# An antibody Fv against a bacterial YbaK/aminoacyl-tRNA synthetase-associated domain-containing protein

Target sequence: MKTLVMETESKKPILVLMHGDCEVSTRQLARLMGVKHITPCEVEVAQKHTGYQVGGISPFGTRRQMPVYAESSLFQLSRIYINGGKRGFLVEIDPNNLREVLNVTEVEVALQASP

Starting design: VH: EVQLVESGGGLVQPGGSLRLSCAASGFTFKDKDMNWVRQAPGKGLEWVGEIPKPQDKITTHYAESVKGRFTISRDDSKNSLYLQMNSLKTEDTAVYYCAREEYSVYPPPGKSPILDPWGQGTTVTVSS VL: DIVMTQTPLSLSVTPGQPASISCKSSQSLVSLKKHNLLNWVLQKPGQSPQRLIYEASKRDSGVPDRFSGSGSGTDFTLKISRVEAEDVGVYYCMQVLDLYTFGQGTKLEIK

Co-folded model of the target and the binder:
């Protein structure tokens, strides 16, 4: 699983939880949220909002509290690996704990990465 | 009055190329996302692609049926939208419409996309 | 890809009688703000398409109140309470959640 920091056209930050081998349909996510577009935050902005380094972002304990959107198919898995807050530090977790702790909004926005 | 006028349609052989134009007037063209939609003879509507306004720095999107063969571009100084069609196939035969993406606003603050207005269309025939 | 399925594909109606068109999507079109991302478009004979209904149930400016849209999620309906001669054409539902996809169209004719 990867944690992405994104923003609306009005610069409101959000977290997106996605399969590591998938991309986010930012167009569909924007339509679901009722905003014009969603784009990734710049590295410095993402680090400021979360308090983590990019490549080591945990969805837990972020500096700023942000809405969390999670790809619903993550919850079809029995186990996932999340970043624990440092690059290369992965923690195995039951995905249902994400629902309970982070109060996620589930969305269907996964895109398969093209070769 | 908001208007979209397509031009550049015609007869072309399979494997050929054609460039369509859409002239816009009556609104601030550079602030709007623009779309191409086509309609094969006796068939329904099929979305072709969308080009965002340049300020958003977002990529152009295409239907799978045209990806790699069609290119959408825009010239905001001329209020014009273009569709470059390469490697044309007989199944590309259609009336081609340009359409402006607009948004309705709903409470709580939110936006819903609509296509309005549509141009009159220009006919492309791909035939041997 | 979101598939939009319309029924019927053709409809022949006596003037003054009601008409009903069904549209089903392969996935929910409800936004996180509880709005349905579904539009209805009308193409009259020899004309380009025009907007009729947006957000499943909201009439565009100038659309007569005999047109009504309803439904939510995956199932949507367009109704015309009393069909008139100017209502002939092809009606399309259109999802606006993931780019754009149209239903097959429903051709409305007068008996």
């Amino acid at each position: 699983m990867k944690t992405l920091v994104m923003e609306t056209e009005s610069k409101k930050p959000i977290l997106v939880l996605m399969h590591g081998d998938c991309e986010v349909s930012t167009r569909q996510l924007a339509r679901l949220m009722g905003v014009k577009h969603i784009t990734p935050c710049e590295v410095e902005v993402a680090q400021k909002h979360t308090g983590y380094q990019v490549g080591g972002i945990s969805p837990f304990g972020t500096r700023r509290q942000m809405p969390v959107y999670a790809e619903s198919s993550l919850f079809q898995l029995s186990r996932i690996y999340i970043n624990g807050g440092k690059r290369g530090f992965l923690v195995e977790i039951d995905p249902n704990n994400l629902r309970e702790v982070l109060n996620v909004t589930e969305v269907e926005v996964a895109l398969q990465a093209s070769p | 009055e908001v208007q979209l006028v397509e031009s550049g349609g015609g007869l072309v052989q399979p494997g050929g190329s054609l460039r369509l134009s859409c002239a816009a007037s009556g609104f601030t063209f550079k602030d709007k996302d623009m779309n191409w939609v086509r309609q094969a003879p006796g068939k329904g509507l099929e979305w072709v692609g969308e080009i965002p306004k340049p300020q958003d720095k977002i990529t152009t999107h295409y239907a799978e049926s045209v990806k790699g063969r069609f290119t959408i571009s825009r010239d905001d100084s001329k209020n014009s939208l273009y569709l470059q069609m390469n490697s044309l196939k007989t199944e590309d035969t259609a009336v081609y419409y340009c359409a402006r993406e607009e948004y309705s606003v709903y409470p709580p603050p939110g936006k819903s996309p609509i296509l309005d207005p549509w141009g009159q269309g220009t006919t492309v025939t791909v035939s041997s | 890809d979101i598939v939009m399925t319309q029924t019927p594909l053709s409809l022949s109606v006596t003037p003054g009688q009601p008409a009903s068109i069904s549209c089903k999507s392969s996935q929910s079109l409800v936004s996180l703000k509880k709005h349905n991302l579904l539009n209805w478009v009308l193409q009259k004979p020899g004309q380009s398409p025009q907007r009729l209904i947006y957000e499943a149930s909201k009439r565009d400016s100038g659309v007569p109140d005999r047109f009504s849209g309803s439904g939510s999620g995956t199932d949507f309906t367009l109704k015309i309470s009393r069909v008139e001669a100017e209502d002939v054409g092809v009606y399309y539902c259109m999802q606006v959640l993931d780019l754009y996809t149209f239903g097959q169209g429903t051709k409305l004719e007068i008996k």

The site centred on a target helix bearing Arg27, Gln28, Arg31, Leu32 and Met33, and the following loop from Gly34 to His37. Binder residues are marked HC (heavy chain) or LC (light chain), and unmarked residues are the target's. Numbering is sequential along each chain.

At the start, HC Asp33, HC Glu50 and HC Glu101 formed salt bridges with Arg27, the last also with Arg31. LC Leu32 lay against a largely hydrophobic patch of target Leu32, Met33, Tyr69 and Thr105.

All structures and outcomes came from computational prediction, with nothing measured in a laboratory. Each round mutated the incumbent, the best design so far, and was judged against it.

## Round 1: asparagine in place of both LC Ser31 and LC Lys58

Predicted binding was reduced. LC Ser31 had rested against target Leu32, while LC Lys58 had no stable contact. The mutant could not be placed reliably, so the cause remained unclear.

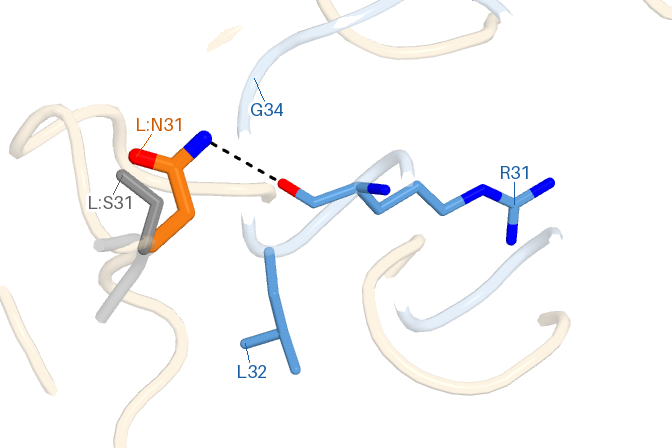
Asparagine in place of LC Ser31 near target Arg31, Leu32 and Gly34, with the old side chain gray, the new orange and the target's residues blue. In every panel, a dashed line is a polar contact in that particular model; some don't hold up in repeat predictions, and the text doesn't count them.

## Round 2: glutamate in place of HC Pro113, arginine in place of LC Leu97

This pair came out far behind in the prediction. The proline had lain against Arg31, and the leucine against target Gln28 and Leu32. No dependable complex emerged, perhaps because two nonpolar contact residues had become charged.

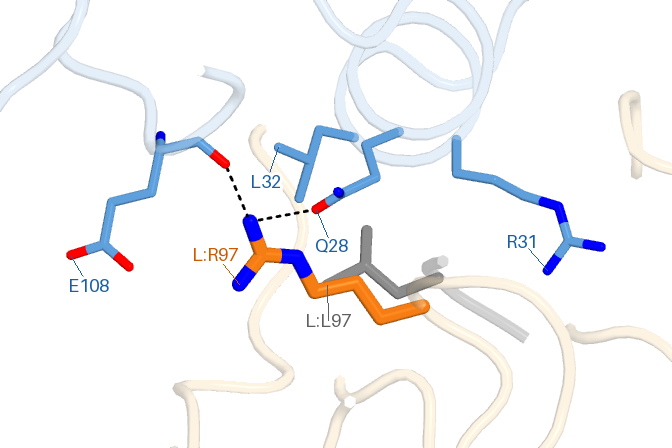
Arginine in place of LC Leu97, near target Gln28, Arg31 and Leu32.

## Round 3: leucine in place of HC Asp33, histidine in place of HC Tyr106

The mutations were predicted to be strongly deleterious, and the binding geometry became uncertain. Leucine could not reproduce the aspartate's salt bridge with Arg27, a likelier cause than losing the tyrosine, which had only grazed Gly34.

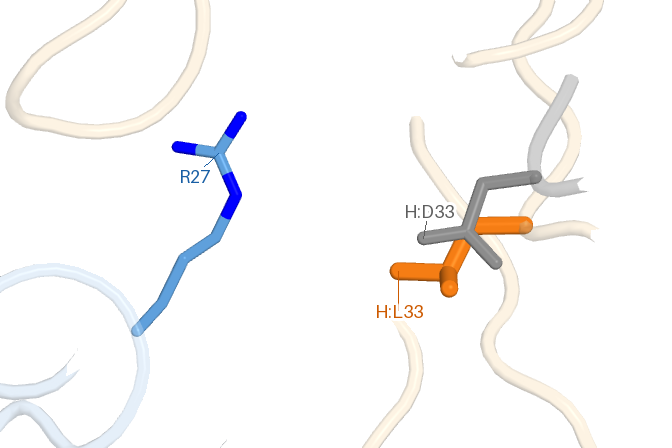
Leucine in place of HC Asp33, near target Arg27.

## Round 4: asparagine in place of HC Asp33, phenylalanine in place of LC Leu97

Predicted binding was greatly reduced, with no reliable pose. Asparagine kept the aspartate's size but lacked its charge, again suggesting that Arg27 needed an acidic partner. The bulkier phenylalanine beside target Gln28 and Leu32 could also have been responsible.

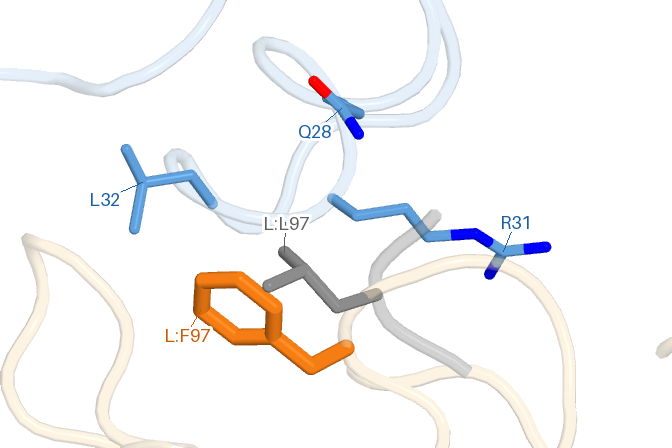
Phenylalanine in place of LC Leu97, near target Gln28, Arg31 and Leu32.

## Round 5: aspartate in place of HC Lys111, glutamate in place of LC Leu32

The design fell far behind in the prediction and found no convincing placement. The lysine had formed a salt bridge with Glu9, which aspartate might repel. Glutamate was probably ill suited to the hydrophobic patch, since stripping water from a charge is costly.

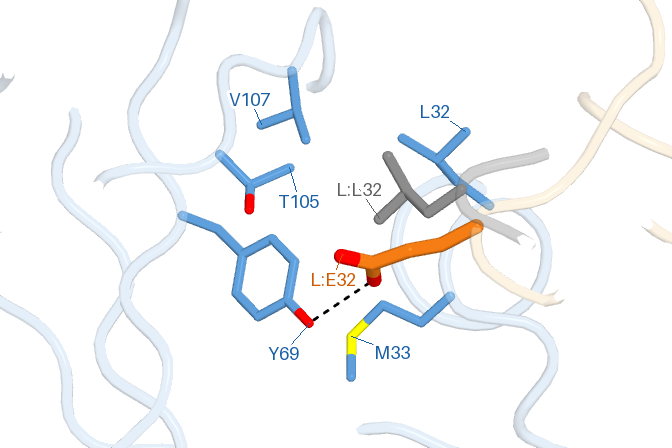
Glutamate in place of LC Leu32, near target Leu32, Met33, Tyr69 and Thr105.

## Round 6: asparagine in place of LC Ser31, leucine in place of LC Val96

Predicted binding was improved, and both mutations were carried forward. LC Asn31 still touched target Leu32, and LC Leu96 kept the backbone hydrogen bond to Arg31. Elsewhere, HC His61 gained packing against Arg27, and LC Tyr100 against both arginines, although HC Glu101 lost its bridge to Arg27. Closer packing may have helped, but neither mutation was tested alone.

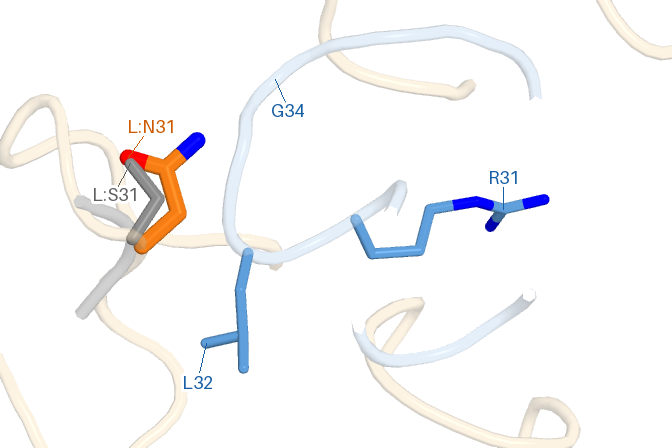
Asparagine in place of LC Ser31, near target Arg31, Leu32 and Gly34.

## Round 7: tyrosine in place of HC Lys111, threonine in place of HC Ser112

The pair was predicted to be beneficial and joined the incumbent. Tyrosine preserved the backbone hydrogen bond with Gly34 and the packing against Lys36. It gave up the Glu9 salt bridge but removed a positive charge beside Lys36, plausibly a favorable trade. HC position 112 had no lasting contact before or after, while LC Asp98 gained a salt bridge with Arg27.

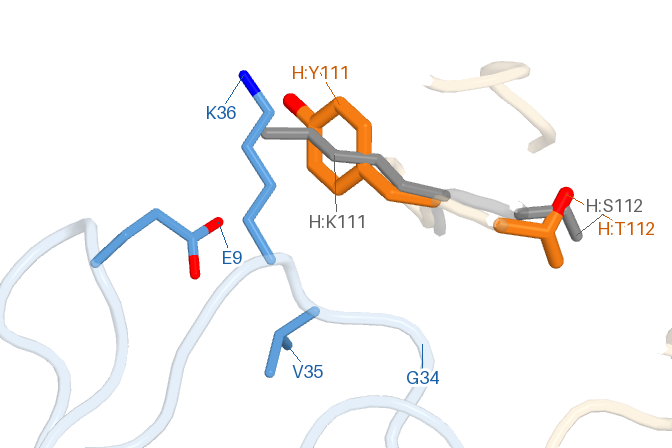
Tyrosine in place of HC Lys111 and threonine in place of HC Ser112, with target Glu9, Gly34 and Lys36.

## Round 8: glycine in place of LC Leu32, alanine in place of LC Tyr100

Predicted binding was sharply reduced. Glycine retained the backbone hydrogen bond with target Leu32 but left the hydrophobic patch uncovered. Alanine lost the tyrosine's packing against Arg27 and hydrogen bond to Arg31, and heavy-chain contacts with His37 also disappeared. One or both side chains apparently mattered.

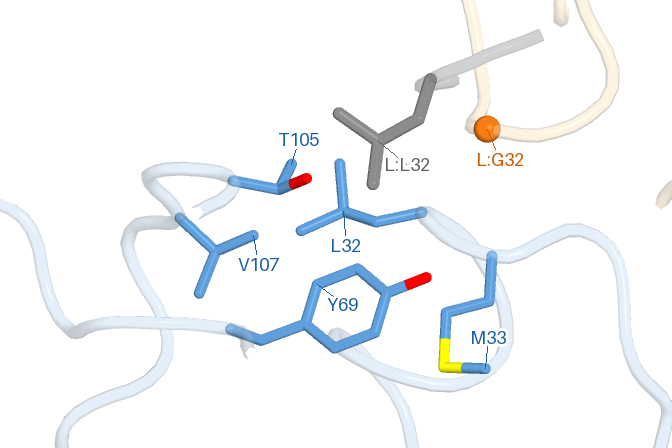
Glycine in place of LC Leu32, near target Leu32, Met33 and Tyr69.

## Round 9: histidine in place of HC Gly110, asparagine in place of HC Tyr111

These mutations came out far behind in the prediction. Histidine lost the glycine's faint contact with Gly34. Asparagine lay against Val35 and Lys36 but lacked the backbone hydrogen bond to Gly34, suggesting that the binder's loop had shifted.

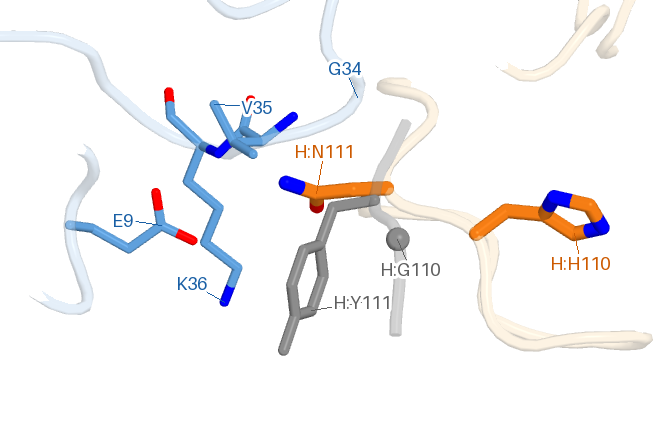
Histidine in place of HC Gly110 and asparagine in place of HC Tyr111, with target Gly34, Val35 and Lys36.

## Round 10: tryptophan in place of HC Pro113, histidine in place of LC Leu97

The combination was predicted to be deleterious. Tryptophan extended the proline's contact with Arg31 to Ala30, Gly34, Val35 and Lys36. Histidine, however, exchanged the leucine's packing for a backbone hydrogen bond to Gln28, and HC Asp56 let go of His37. Broader contact at one spot seemingly failed to offset losses elsewhere.

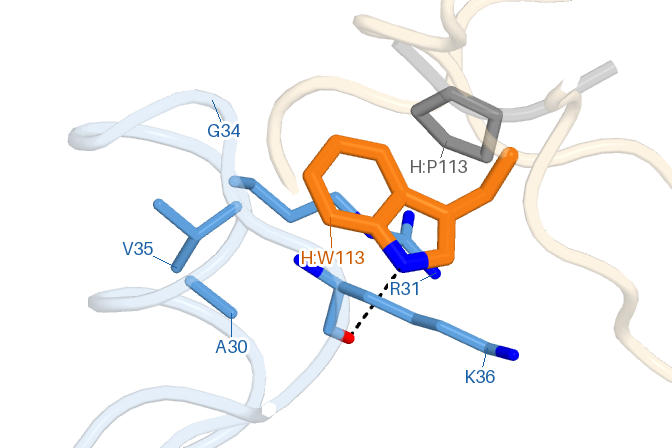
Tryptophan in place of HC Pro113, near target Ala30, Arg31 and Gly34 to Lys36.

## Round 11: tryptophan in place of HC Tyr103, asparagine in place of HC Tyr111

Predicted binding was reduced. Tryptophan reached Arg31 and Val35 as well as Lys36, but asparagine merely brushed Gly34. As in round 9, a design with HC Asn111 lacked the backbone hydrogen bond there, a plausible common cause.

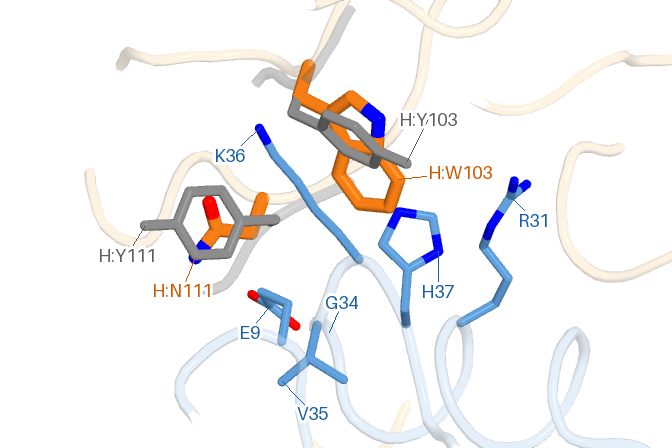
Tryptophan in place of HC Tyr103 and asparagine in place of HC Tyr111, with target Arg31 and Gly34 to His37.

## Round 12: histidine in place of HC Ser104, glycine in place of HC Ile114

This design came out ahead in the prediction and became the incumbent. Neither position held a stable target contact before or after. LC Leu99 gained a backbone hydrogen bond to Arg27, which lost its salt bridge with LC Asp98 and its packing with LC Tyr100. The contacts did not clearly explain the gain, which may have involved loop shape.

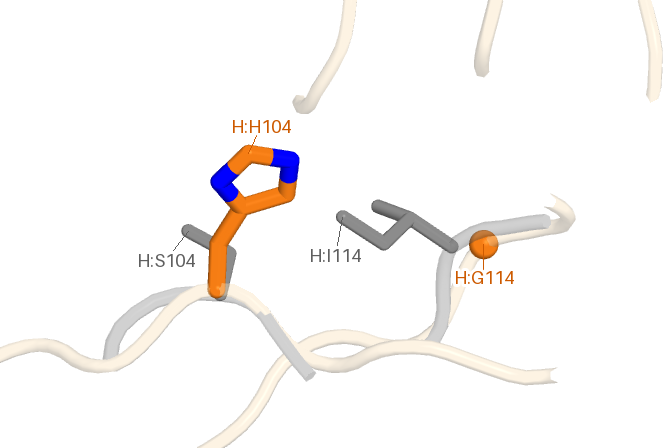
Histidine in place of HC Ser104 and glycine in place of HC Ile114, with no target residue close enough to draw.

## Round 13: asparagine in place of HC Asp56, histidine in place of LC Asp98

The pair was predicted to be about neutral, and the incumbent stayed. Asparagine kept both the hydrogen bond and the packing with His37, suggesting that this contact needed no charge. Histidine only skimmed Arg27 and Gln28, whereas aspartate had rested against Gln28.

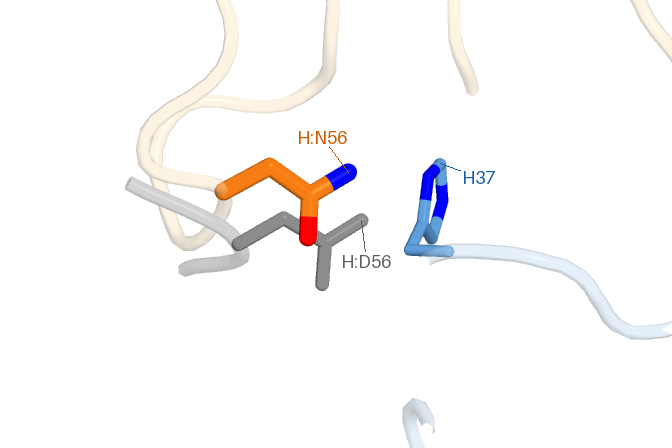
Asparagine in place of HC Asp56, near target His37.

## Round 14: aspartate in place of HC Glu50, valine in place of LC Leu32

Predicted binding was greatly reduced, leaving no trustworthy pose. Both mutations conserved chemistry but shortened the side chain, so reach toward Arg27 or the hydrophobic patch may have been critical.

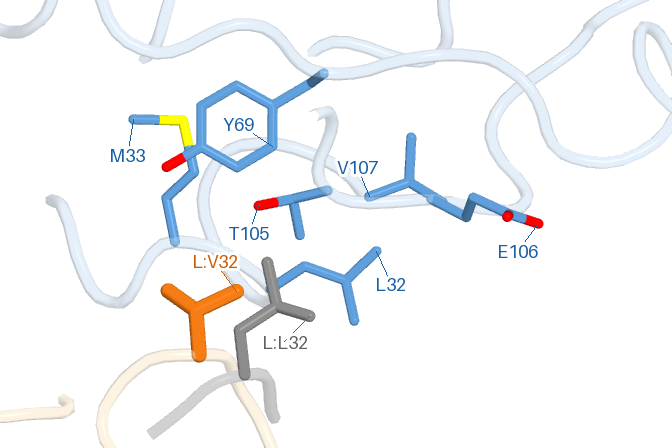
Valine in place of LC Leu32, near target Leu32, Met33, Tyr69 and Thr105.

## Round 15: arginine in place of HC Tyr103, lysine in place of HC Tyr111

The mutations were predicted to be strongly deleterious. Both tyrosines had lain against Lys36. The arginine now sat near Arg27 and Arg31, while the lysine made no lasting contact, forfeiting the Gly34 hydrogen bond. Repulsion from this basic surface was a likely explanation.

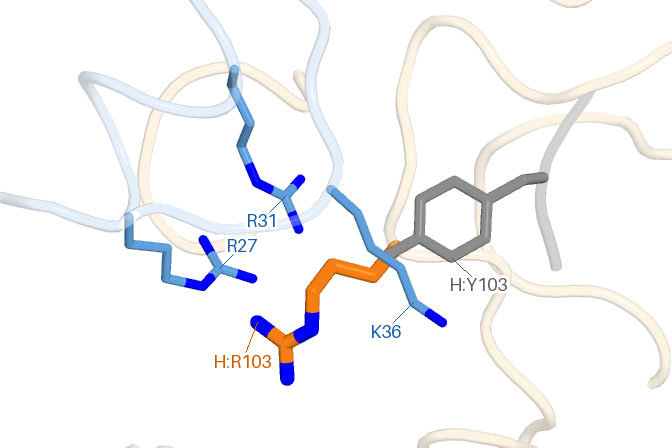
Arginine in place of HC Tyr103 near target Arg27, Arg31 and Lys36, with the old binder superimposed on the new pose.

## Round 16: glutamine in place of HC Asp56, proline in place of LC Asp98

This pair finished far behind in the prediction, its placement uncertain. Round 13 had suggested that both charges were dispensable, so glutamine's extra length at His37 or proline's backbone constraint near Gln28 seemed likelier causes.

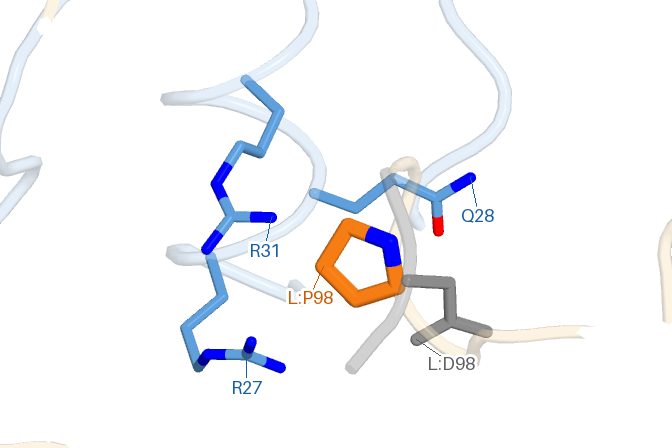
Proline in place of LC Asp98, near target Arg27, Gln28 and Arg31.

## Round 17: arginine in place of LC Leu32, valine in place of LC Leu97

Predicted binding was severely reduced, and no reliable complex emerged. Arginine probably suited the hydrophobic patch poorly, and valine may have fallen short of target Gln28 and Leu32.

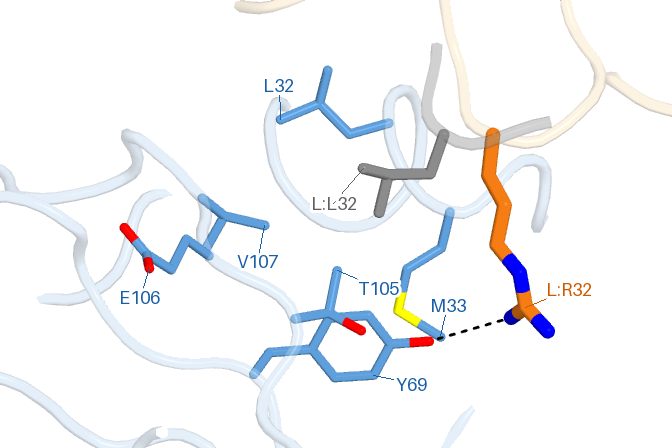
Arginine in place of LC Leu32, near target Leu32, Met33, Tyr69 and Thr105.

## The resulting design

The best design, from round 12, came out far ahead of the start in the prediction. It carried LC Asn31, LC Leu96, HC His104, HC Tyr111, HC Thr112 and HC Gly114.

Final sequence: VH: EVQLVESGGGLVQPGGSLRLSCAASGFTFKDKDMNWVRQAPGKGLEWVGEIPKPQDKITTHYAESVKGRFTISRDDSKNSLYLQMNSLKTEDTAVYYCAREEYHVYPPPGYTPGLDPWGQGTTVTVSS VL: DIVMTQTPLSLSVTPGQPASISCKSSQSLVNLKKHNLLNWVLQKPGQSPQRLIYEASKRDSGVPDRFSGSGSGTDFTLKISRVEAEDVGVYYCMQLLDLYTFGQGTKLEIK

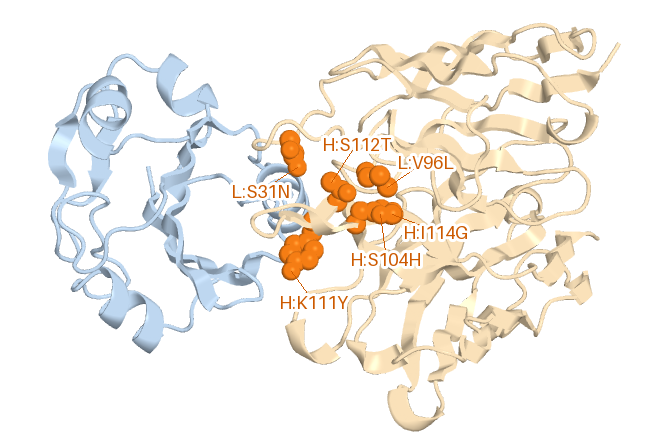
The final complex, with the target pale blue, the binder pale orange and the mutated side chains as orange spheres.

## What the predictions favored

Because mutations came in pairs, preferences at single positions remained inferences. Along the helix, the predictions favored acidic partners for the arginines, HC Glu50 for Arg27 and HC Glu101 for Arg31, supported by HC Pro113 and by hydrogen bonds from LC Tyr100 and the nearby backbone. They favored leucine at LC position 32 for the hydrophobic patch, and at LC position 97 for target Gln28 and Leu32.

Along the target loop, they favored uncharged aromatics, HC Tyr103 and HC Tyr111, against Lys36, an intact backbone hydrogen bond to Gly34, and aspartate or asparagine at HC position 56 for His37.

The predictions disfavored designs that charged or shortened those leucines, added positive charge beside the basic residues, or combined HC Gln56 with LC Pro98. Both designs replacing HC Asp33 also fared badly, although its salt bridge was absent from the final interface.